User: An arginine on a helix of this CARD domain-containing protein from Gadus morhua sits among aromatic side chains of an antibody Fv. How do mutations in the Fv affect the interface?

The target is: LADLELRRVRCEFVKTVKISVIRGLLDDLLEQKVFSTEDKDSVMENERSRKDRARCLIDMVIGKGEKASRIMIASMKKKYYDLCSTLGLISSPAGVGELLP

The starting Fv is: VH: QVQLVQSGAEVKETGESLNISCKVSGNTSGDDVISWVRQMPGNGLEWMGRIDTRDSYTNYRPSFQGHVTISADKSTSTAYLQWRSLKASDTAMYYCARVYVYQGPIILFLYIFDIWGQGTMVTVSS VL: EIVMTQSPLTLPVTPGAPASISCRSSQSLLFIDGFNYLDWYLQKPGQSPQLLIYLASNRVSGVPDRFSGSGSGTDFTLKISRVEAEDVGVYYCMQSLDDPDFGQGTRLEIK

Predicted complex (target, then binder):
Amino acid sequence: LADLELRRVRCEFVKTVKISVIRGLLDDLLEQKVFSTEDKDSVMENERSRKDRARCLIDMVIGKGEKASRIMIASMKKKYYDLCSTLGLISSPAGVGELLP
Amino acid sequence: QVQLVQSGAEVKETGESLNISCKVSGNTSGDDVISWVRQMPGNGLEWMGRIDTRDSYTNYRPSFQGHVTISADKSTSTAYLQWRSLKASDTAMYYCARVYVYQGPIILFLYIFDIWGQGTMVTVSS
Amino acid sequence: EIVMTQSPLTLPVTPGAPASISCRSSQSLLFIDGFNYLDWYLQKPGQSPQLLIYLASNRVSGVPDRFSGSGSGTDFTLKISRVEAEDVGVYYCMQSLDDPDFGQGTRLEIK
Repeated sequence: LADLELRRVRCEFVKTVKISVIRGLLDDLLEQKVFSTEDKDSVMENERSRKDRARCLIDMVIGKGEKASRIMIASMKKKYYDLCSTLGLISSPAGVGELLP
Repeated sequence: QVQLVQSGAEVKETGESLNISCKVSGNTSGDDVISWVRQMPGNGLEWMGRIDTRDSYTNYRPSFQGHVTISADKSTSTAYLQWRSLKASDTAMYYCARVYVYQGPIILFLYIFDIWGQGTMVTVSS
Repeated sequence: EIVMTQSPLTLPVTPGAPASISCRSSQSLLFIDGFNYLDWYLQKPGQSPQLLIYLASNRVSGVPDRFSGSGSGTDFTLKISRVEAEDVGVYYCMQSLDDPDFGQGTRLEIK
């Protein structure tokens, strides 16, 4: 589950994420209507440190449910591959041609 | 090879506590996500919540939050559904199901119930 | 929470005839990876539910070819090309995009 994945990587995300990535994720989450402008403002204006902004962002996404967490992870995998590698957000081994049950 | 084996049927009275179990057996390492699903007599399926047995992190459907407790014992690969005080409206069939978790480069997320327990019938009389 | 609405609720079918079950969701189930997160389950009489179809149209290994799923967004259909006696049971759609929600079920009966 995407929320479980975000919870697993939370500590390392807070330690390592750059402010530019936080801004990029906020833009994506706003575009996908996961966050309102009020949510984005809470992360950027109500928090002062990079780490506090990272905490606010990831915790807010986890609290919004599985779909919100999926959108965040999808955005990270698309735009911030090196961060995903650092966090251990590695896809499960696909079967041949993503063959599943 | 993986199977979910649930504890036996229960006949209880209102106000009694109850703990039903779901054991994961087979080749699983104990890193499972287990959901509980209620089916009231003559009614459909309702997802109640899930637990990640690695760290006991739980998610509840809001209507079940505070009414039941989902827990797990990692050492025995067993998930539990618990009531502190049963009500007559708790009479139902309860299923556990394993959440198959797949994330790939094409299909980003796949979370399906691929293996189900046999069900535990809980009957609560006044 | 996503409201899942099935129709019909009861579906009597002559053996060998086709069957069609509709499922509608209150929100789009189409995700940005291009997949619809809609699954179909069958609960045969006296049995636990079993997965038939995942991601709208993918049959689970061992499910007969007479079962097919289609649809996108908010409207989905499960079809059985030729109903057999073993197909009797209750069919549930379930959304798997967010925390799961089941439809109310469609009871397939042989007439």

Model: That is target Arg70, numbering sequentially along each chain rather than by an antibody scheme. None of these binders has been made or tested; structures and outcomes alike are predictions.

User: How does heavy Y57V/light D99I rate for binding?

Model: Harmful, by prediction. In CDR-H2, Tyr57 lies against target Leu4 and Arg7, while the shorter valine reaches only Leu4. Heavy Asp55 also loses its salt bridge to Arg7, and light position 99 stops grazing Glu66. The start remains the working design.

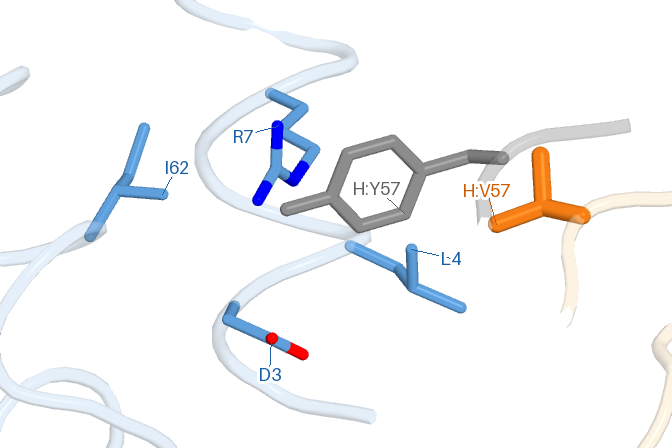
Heavy Y57V near target Leu4 and Arg7, with the old side chain gray, the new one orange and target residues blue. The close-ups each come from a single predicted structure, whose polar contacts are dashed; only those that persist from model to model count as bonds in the text.

User: Does heavy P105A/light S96R cost any binding?

Model: Yes, a loss is predicted. Heavy Pro105 rests on target Ala94, whereas alanine only brushes Gly88. Light Arg96 keeps the backbone hydrogen bond to target Arg70 but brings positive charge beside it, which may contribute to the shifted pose.

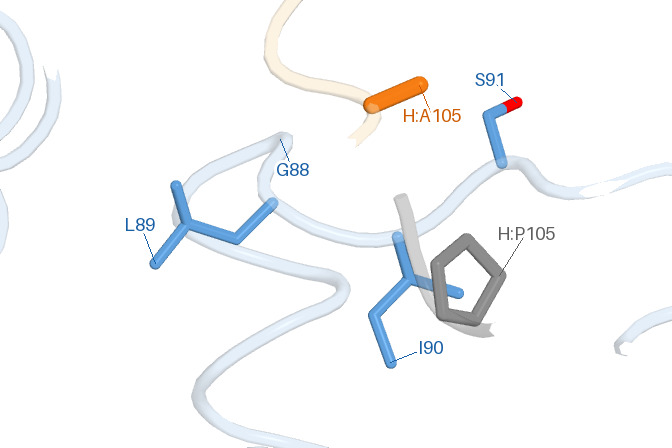
Heavy P105A near target Gly88 and Leu89, with the old binder laid onto the new pose.

User: Does binding go down after heavy F109Y/Y111K?

Model: Yes, predicted binding falls sharply. In CDR-H3, Phe109 ordinarily covers target Ala2, Arg70 and Ile73, and Tyr111 covers Leu1, Glu66 and Arg70. The variant has no reliable pose, so neither mutation can be singled out.

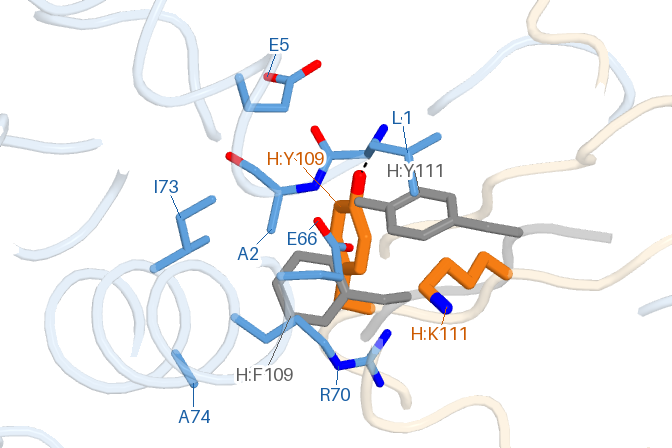
Heavy F109Y/Y111K with target Leu1, Glu66, Arg70 and Ile73.

User: Does light F31Y leave binding unchanged?

Model: No, computed binding drops steeply, with no trustworthy pose. Phe31 in CDR-L1 sits against target Arg70, Ile71 and Ala74. That largely nonpolar patch may have no room or partner for a hydroxyl.

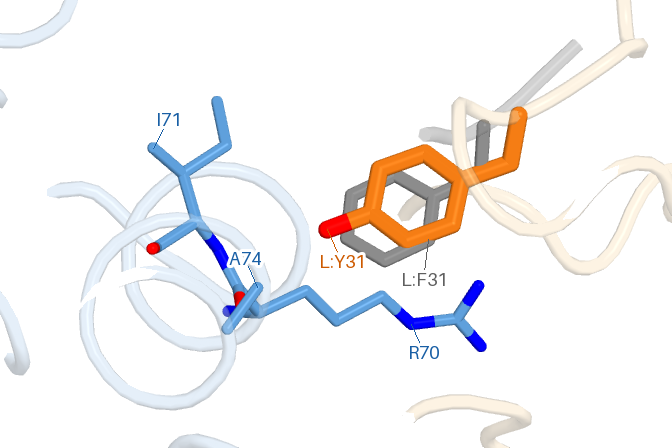
Light F31Y beside target Arg70, Ile71 and Ala74.

User: How would you rate heavy Y100H/F109K?

Model: Harmful, the model suggests. Position 100 trades packing on target Pro101 for a faint touch on Leu99. Lys109 forms a salt bridge with Glu5 but abandons Ala2, Arg70 and Ile73, and the pose moves. The charge pair may be poor compensation for the ring.

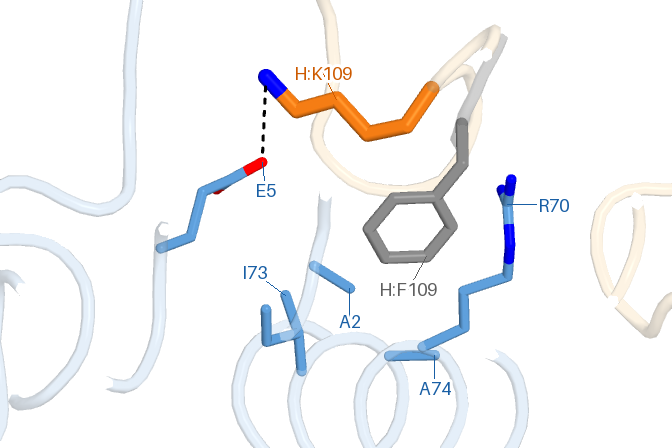
Heavy F109K with target Glu5, Arg70 and Ile73.

User: Is there a cost to heavy Y102W/light D99G?

Model: Yes, binding is expected to weaken. The bulkier heavy Trp102 keeps target Leu100 but loses Glu98, while light Gly99 grazes Glu66 as aspartate does. The pose shifts, and heavy Asn59 loses its hydrogen bond to Asp3.

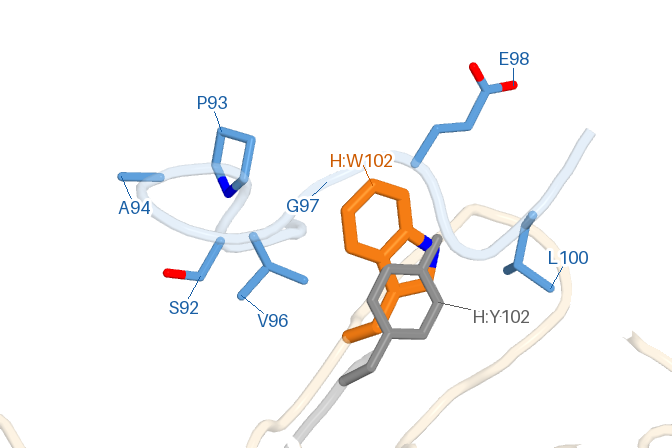
Heavy Y102W near target Glu98 and Leu100.

User: Does binding fall with heavy D55Y/T58D?

Model: No, it is predicted to rise, and this becomes the working design. Tyr55 gives up the salt bridge to target Arg7 and only skims Arg8, but position 58, previously without steady contact, makes a backbone hydrogen bond to Arg7. Heavy Arg50 also pairs with Glu66. Either mutation could be responsible.

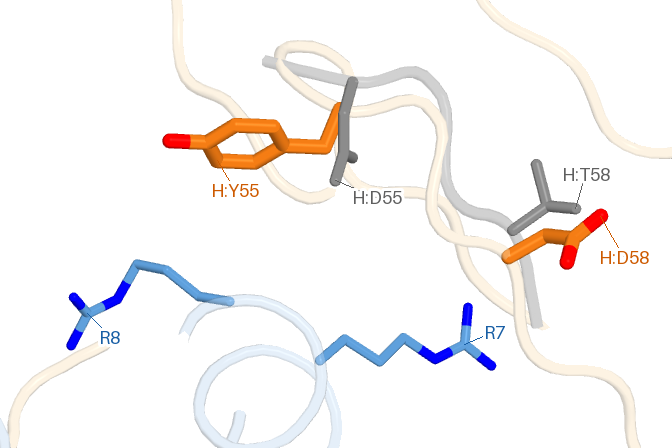
Heavy D55Y/T58D beside target Arg7 and Arg8.

User: Does binding stay the same with heavy I107S?

Model: No, modelled binding goes up, so Ser107 is carried forward. Ile107 has no steady contact in the working design, whereas serine settles against target Lys77. A small polar side chain plausibly suits that charged neighbor. The pose shifts, bringing heavy Phe109 onto Leu1 and Glu5, though the new Arg50 and Asp58 contacts disappear.

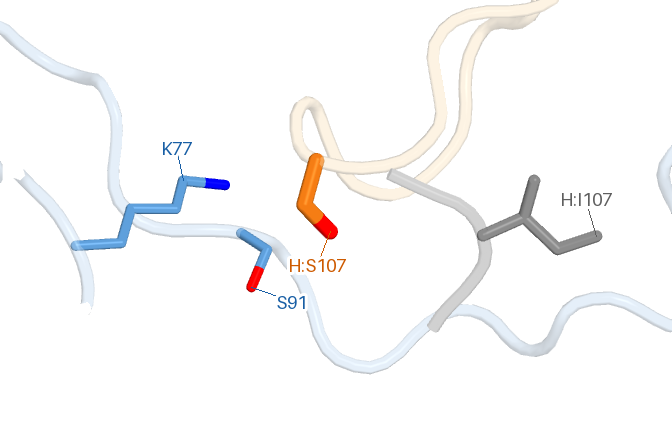
Heavy I107S near target Lys77 and Ser91, with the old binder laid onto the new pose.

User: What is the verdict on heavy I106G/F109I?

Model: Harmful, as computed. Gly106 exchanges packing on target Leu89 for backbone hydrogen bonds to Lys77 and Ser91. Ile109 retains Ala2 and the backbone bond to Arg70 but misses Leu1, Glu5 and Ile73, probably for lack of a broad ring. Heavy Ser107 also leaves Lys77.

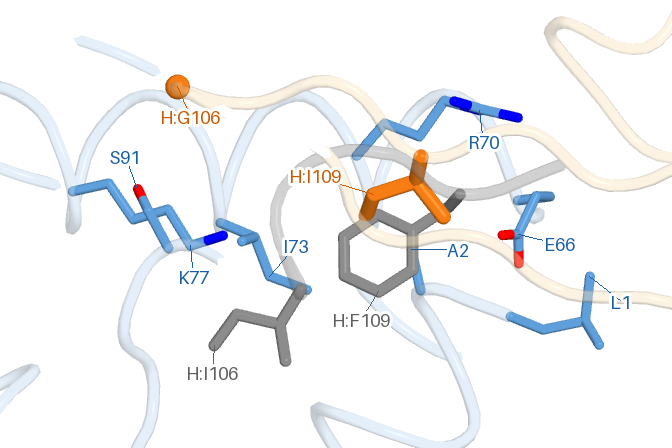
Heavy I106G/F109I with target Ala2, Arg70, Lys77 and Ser91.

User: Does heavy Q103R cost anything?

Model: Yes, a great deal of predicted binding. Gln103 has no steady contact here. Arginine gains a salt bridge to target Glu5 and a backbone bond with Ser91, but comes close to Arg8. Repulsion may drive the change of pose, in which heavy Ser107 loses Lys77 and heavy Arg50 loses Leu1.

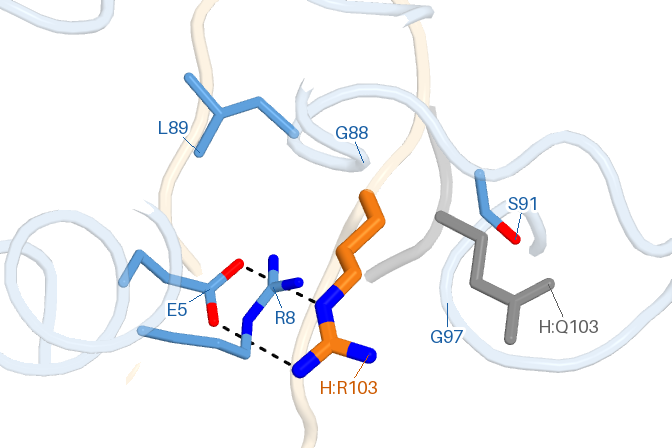
Heavy Q103R near target Glu5 and Arg8, with the old binder laid onto the new pose.

User: Is binding lower after heavy D52Y/light Y37K?

Model: Yes, far lower in the prediction. Heavy Tyr52 packs on target Leu4, which aspartate only grazes. But light Lys37 loses the tyrosine's contact with Arg70, perhaps because a positive chain replaces a ring beside arginine. The pose moves, breaking heavy Arg50's salt bridge to Asp3.

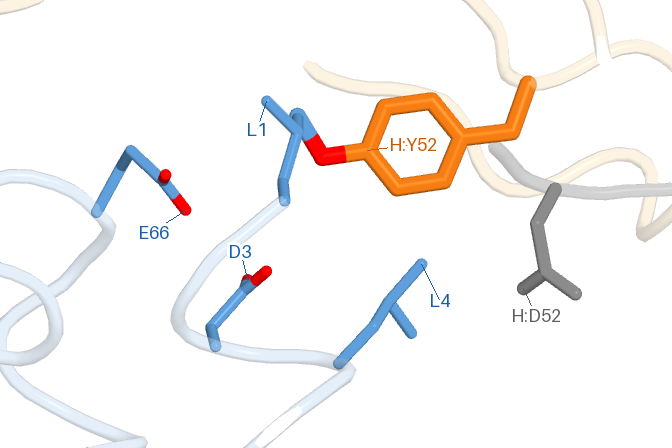
Heavy D52Y near target Asp3 and Leu4.

User: Is binding unchanged by heavy Y102W/F109I?

Model: No, a large drop is predicted. Trp102 touches target Leu99 just as tyrosine does, while Ile109 keeps Leu1, Ala2 and the Arg70 backbone bond but loses Glu5 and Ile73. Heavy Ser107 slips off Lys77 again. Both mutations appear in earlier setbacks, but neither appears alone.

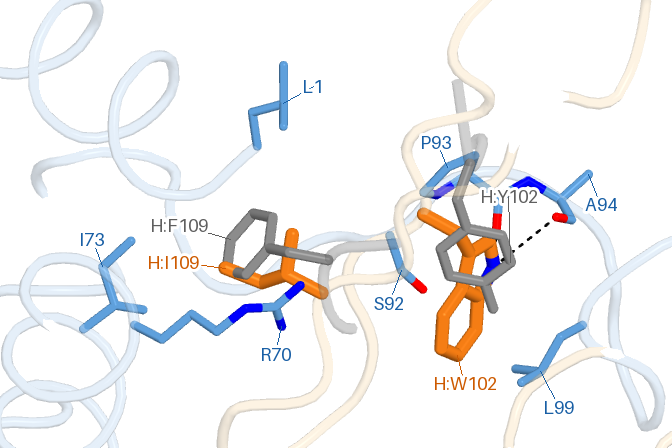
Heavy Y102W/F109I with target Leu1, Ile73 and Leu99.

User: How does heavy L110F/light D99I rate?

Model: Very harmful, by prediction. Heavy Phe110 turns a slight touch on target Leu99 into packing, and light Ile99 still only skims Glu66. These changes hardly explain the drop, though elsewhere heavy Ser107 loses Lys77 and light Asp98 loses its bond to the Glu66 backbone.

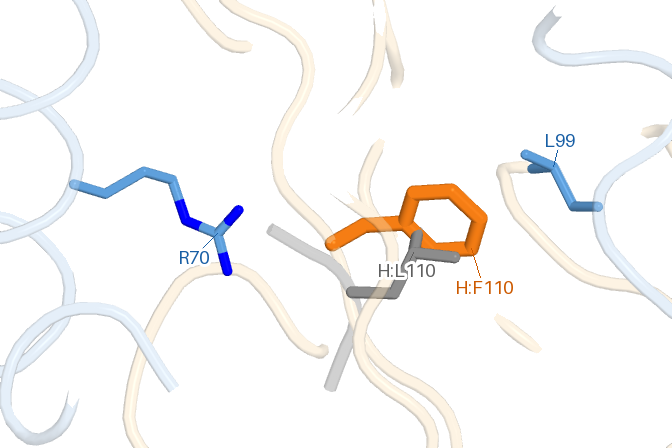
Heavy L110F near target Arg70 and Leu99, with the old binder laid onto the new pose.

User: Does heavy F109Y/light D99E cost any binding?

Model: No, it gains predicted binding and becomes the working design. Heavy Tyr109 keeps all of phenylalanine's contacts. Light Glu99, longer than aspartate, now packs on target Gly65 and Glu66 and hydrogen-bonds to the Glu66 backbone, despite nearby negative charge on Asp3 and Glu66. Light Tyr54 adds a bond to the Leu100 backbone. The credit cannot be divided, but tolerance of Tyr109 here casts suspicion on Y111K in the earlier pair.

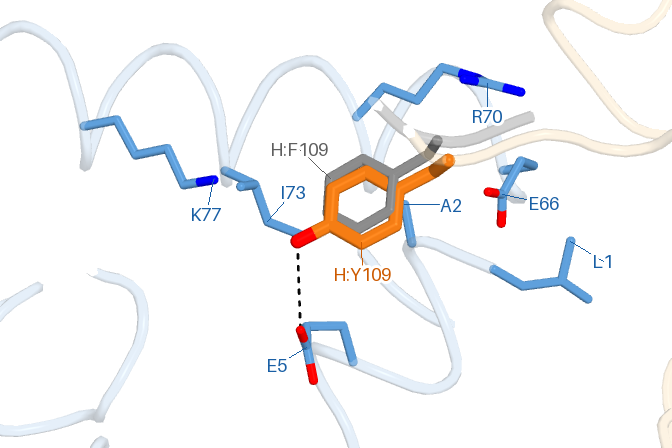
Heavy F109Y with target Leu1, Glu5, Arg70 and Ile73.

User: Does binding go down with heavy Y111S/light D98W?

Model: Yes, the computed loss is large. Heavy Ser111 scarcely reaches target Leu1 and loses Glu66, both covered by tyrosine. Light Trp98 spreads over Lys67, Arg70 and Ile71 but forfeits aspartate's hydrogen bonds to the Glu66 and Lys67 backbone, and the pose shifts. Added bulk seems not to replace those anchors.

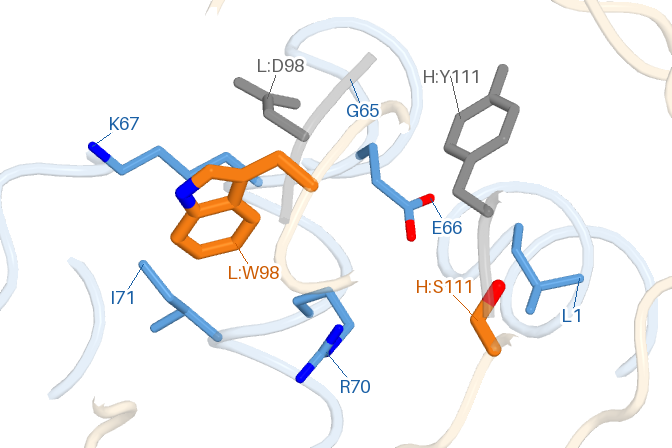
Heavy Y111S/light D98W with target Leu1, Glu66, Lys67 and Arg70.

User: Which design is best overall?

Model: The one carrying heavy D55Y/T58D/I107S/F109Y and light D99E. It is predicted to bind far better than the start, with a confidently modelled interface.

Its sequence is: VH: QVQLVQSGAEVKETGESLNISCKVSGNTSGDDVISWVRQMPGNGLEWMGRIDTRYSYDNYRPSFQGHVTISADKSTSTAYLQWRSLKASDTAMYYCARVYVYQGPISLYLYIFDIWGQGTMVTVSS VL: EIVMTQSPLTLPVTPGAPASISCRSSQSLLFIDGFNYLDWYLQKPGQSPQLLIYLASNRVSGVPDRFSGSGSGTDFTLKISRVEAEDVGVYYCMQSLDEPDFGQGTRLEIK

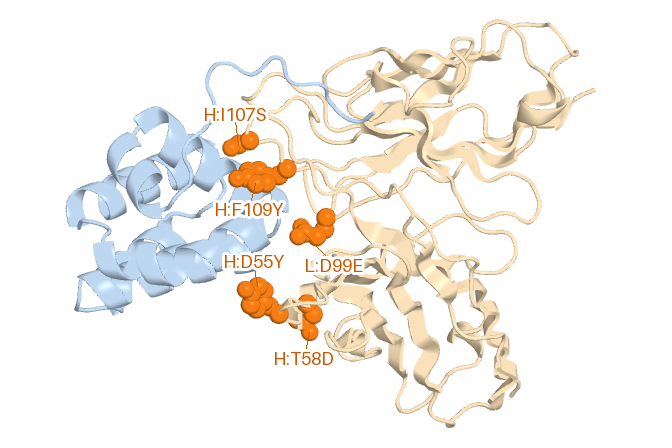
The final complex, with the target pale blue, the binder pale orange and side chains that differ from the start as orange spheres.

User: What does this target want from a binder?

Model: The predictions favor aromatic cover for its helices: phenylalanine at light 31 and tyrosine at light 37 against Arg70, tyrosine or phenylalanine at heavy 109 over Ala2 and Ile73, tyrosine at heavy 111 over Leu1 and Glu66, and tyrosine at heavy 57 on Leu4 and Arg7.

They also favor polar anchors: heavy Arg50 for Asp3, a small serine at heavy 107 for Lys77, light Asp98 and Glu99 for the backbone around Glu66, and the backbone of light 96 and 97 for Arg70. Heavy Tyr100 and Tyr102 and light Tyr54 hold the target's tail at Leu99 and Leu100.

They disfavor a hydroxyl at light 31 and new positive charge near target Arg8 or Arg70. Replacing the central rings with small, aliphatic or charged side chains also fares poorly, though that evidence comes from paired mutations.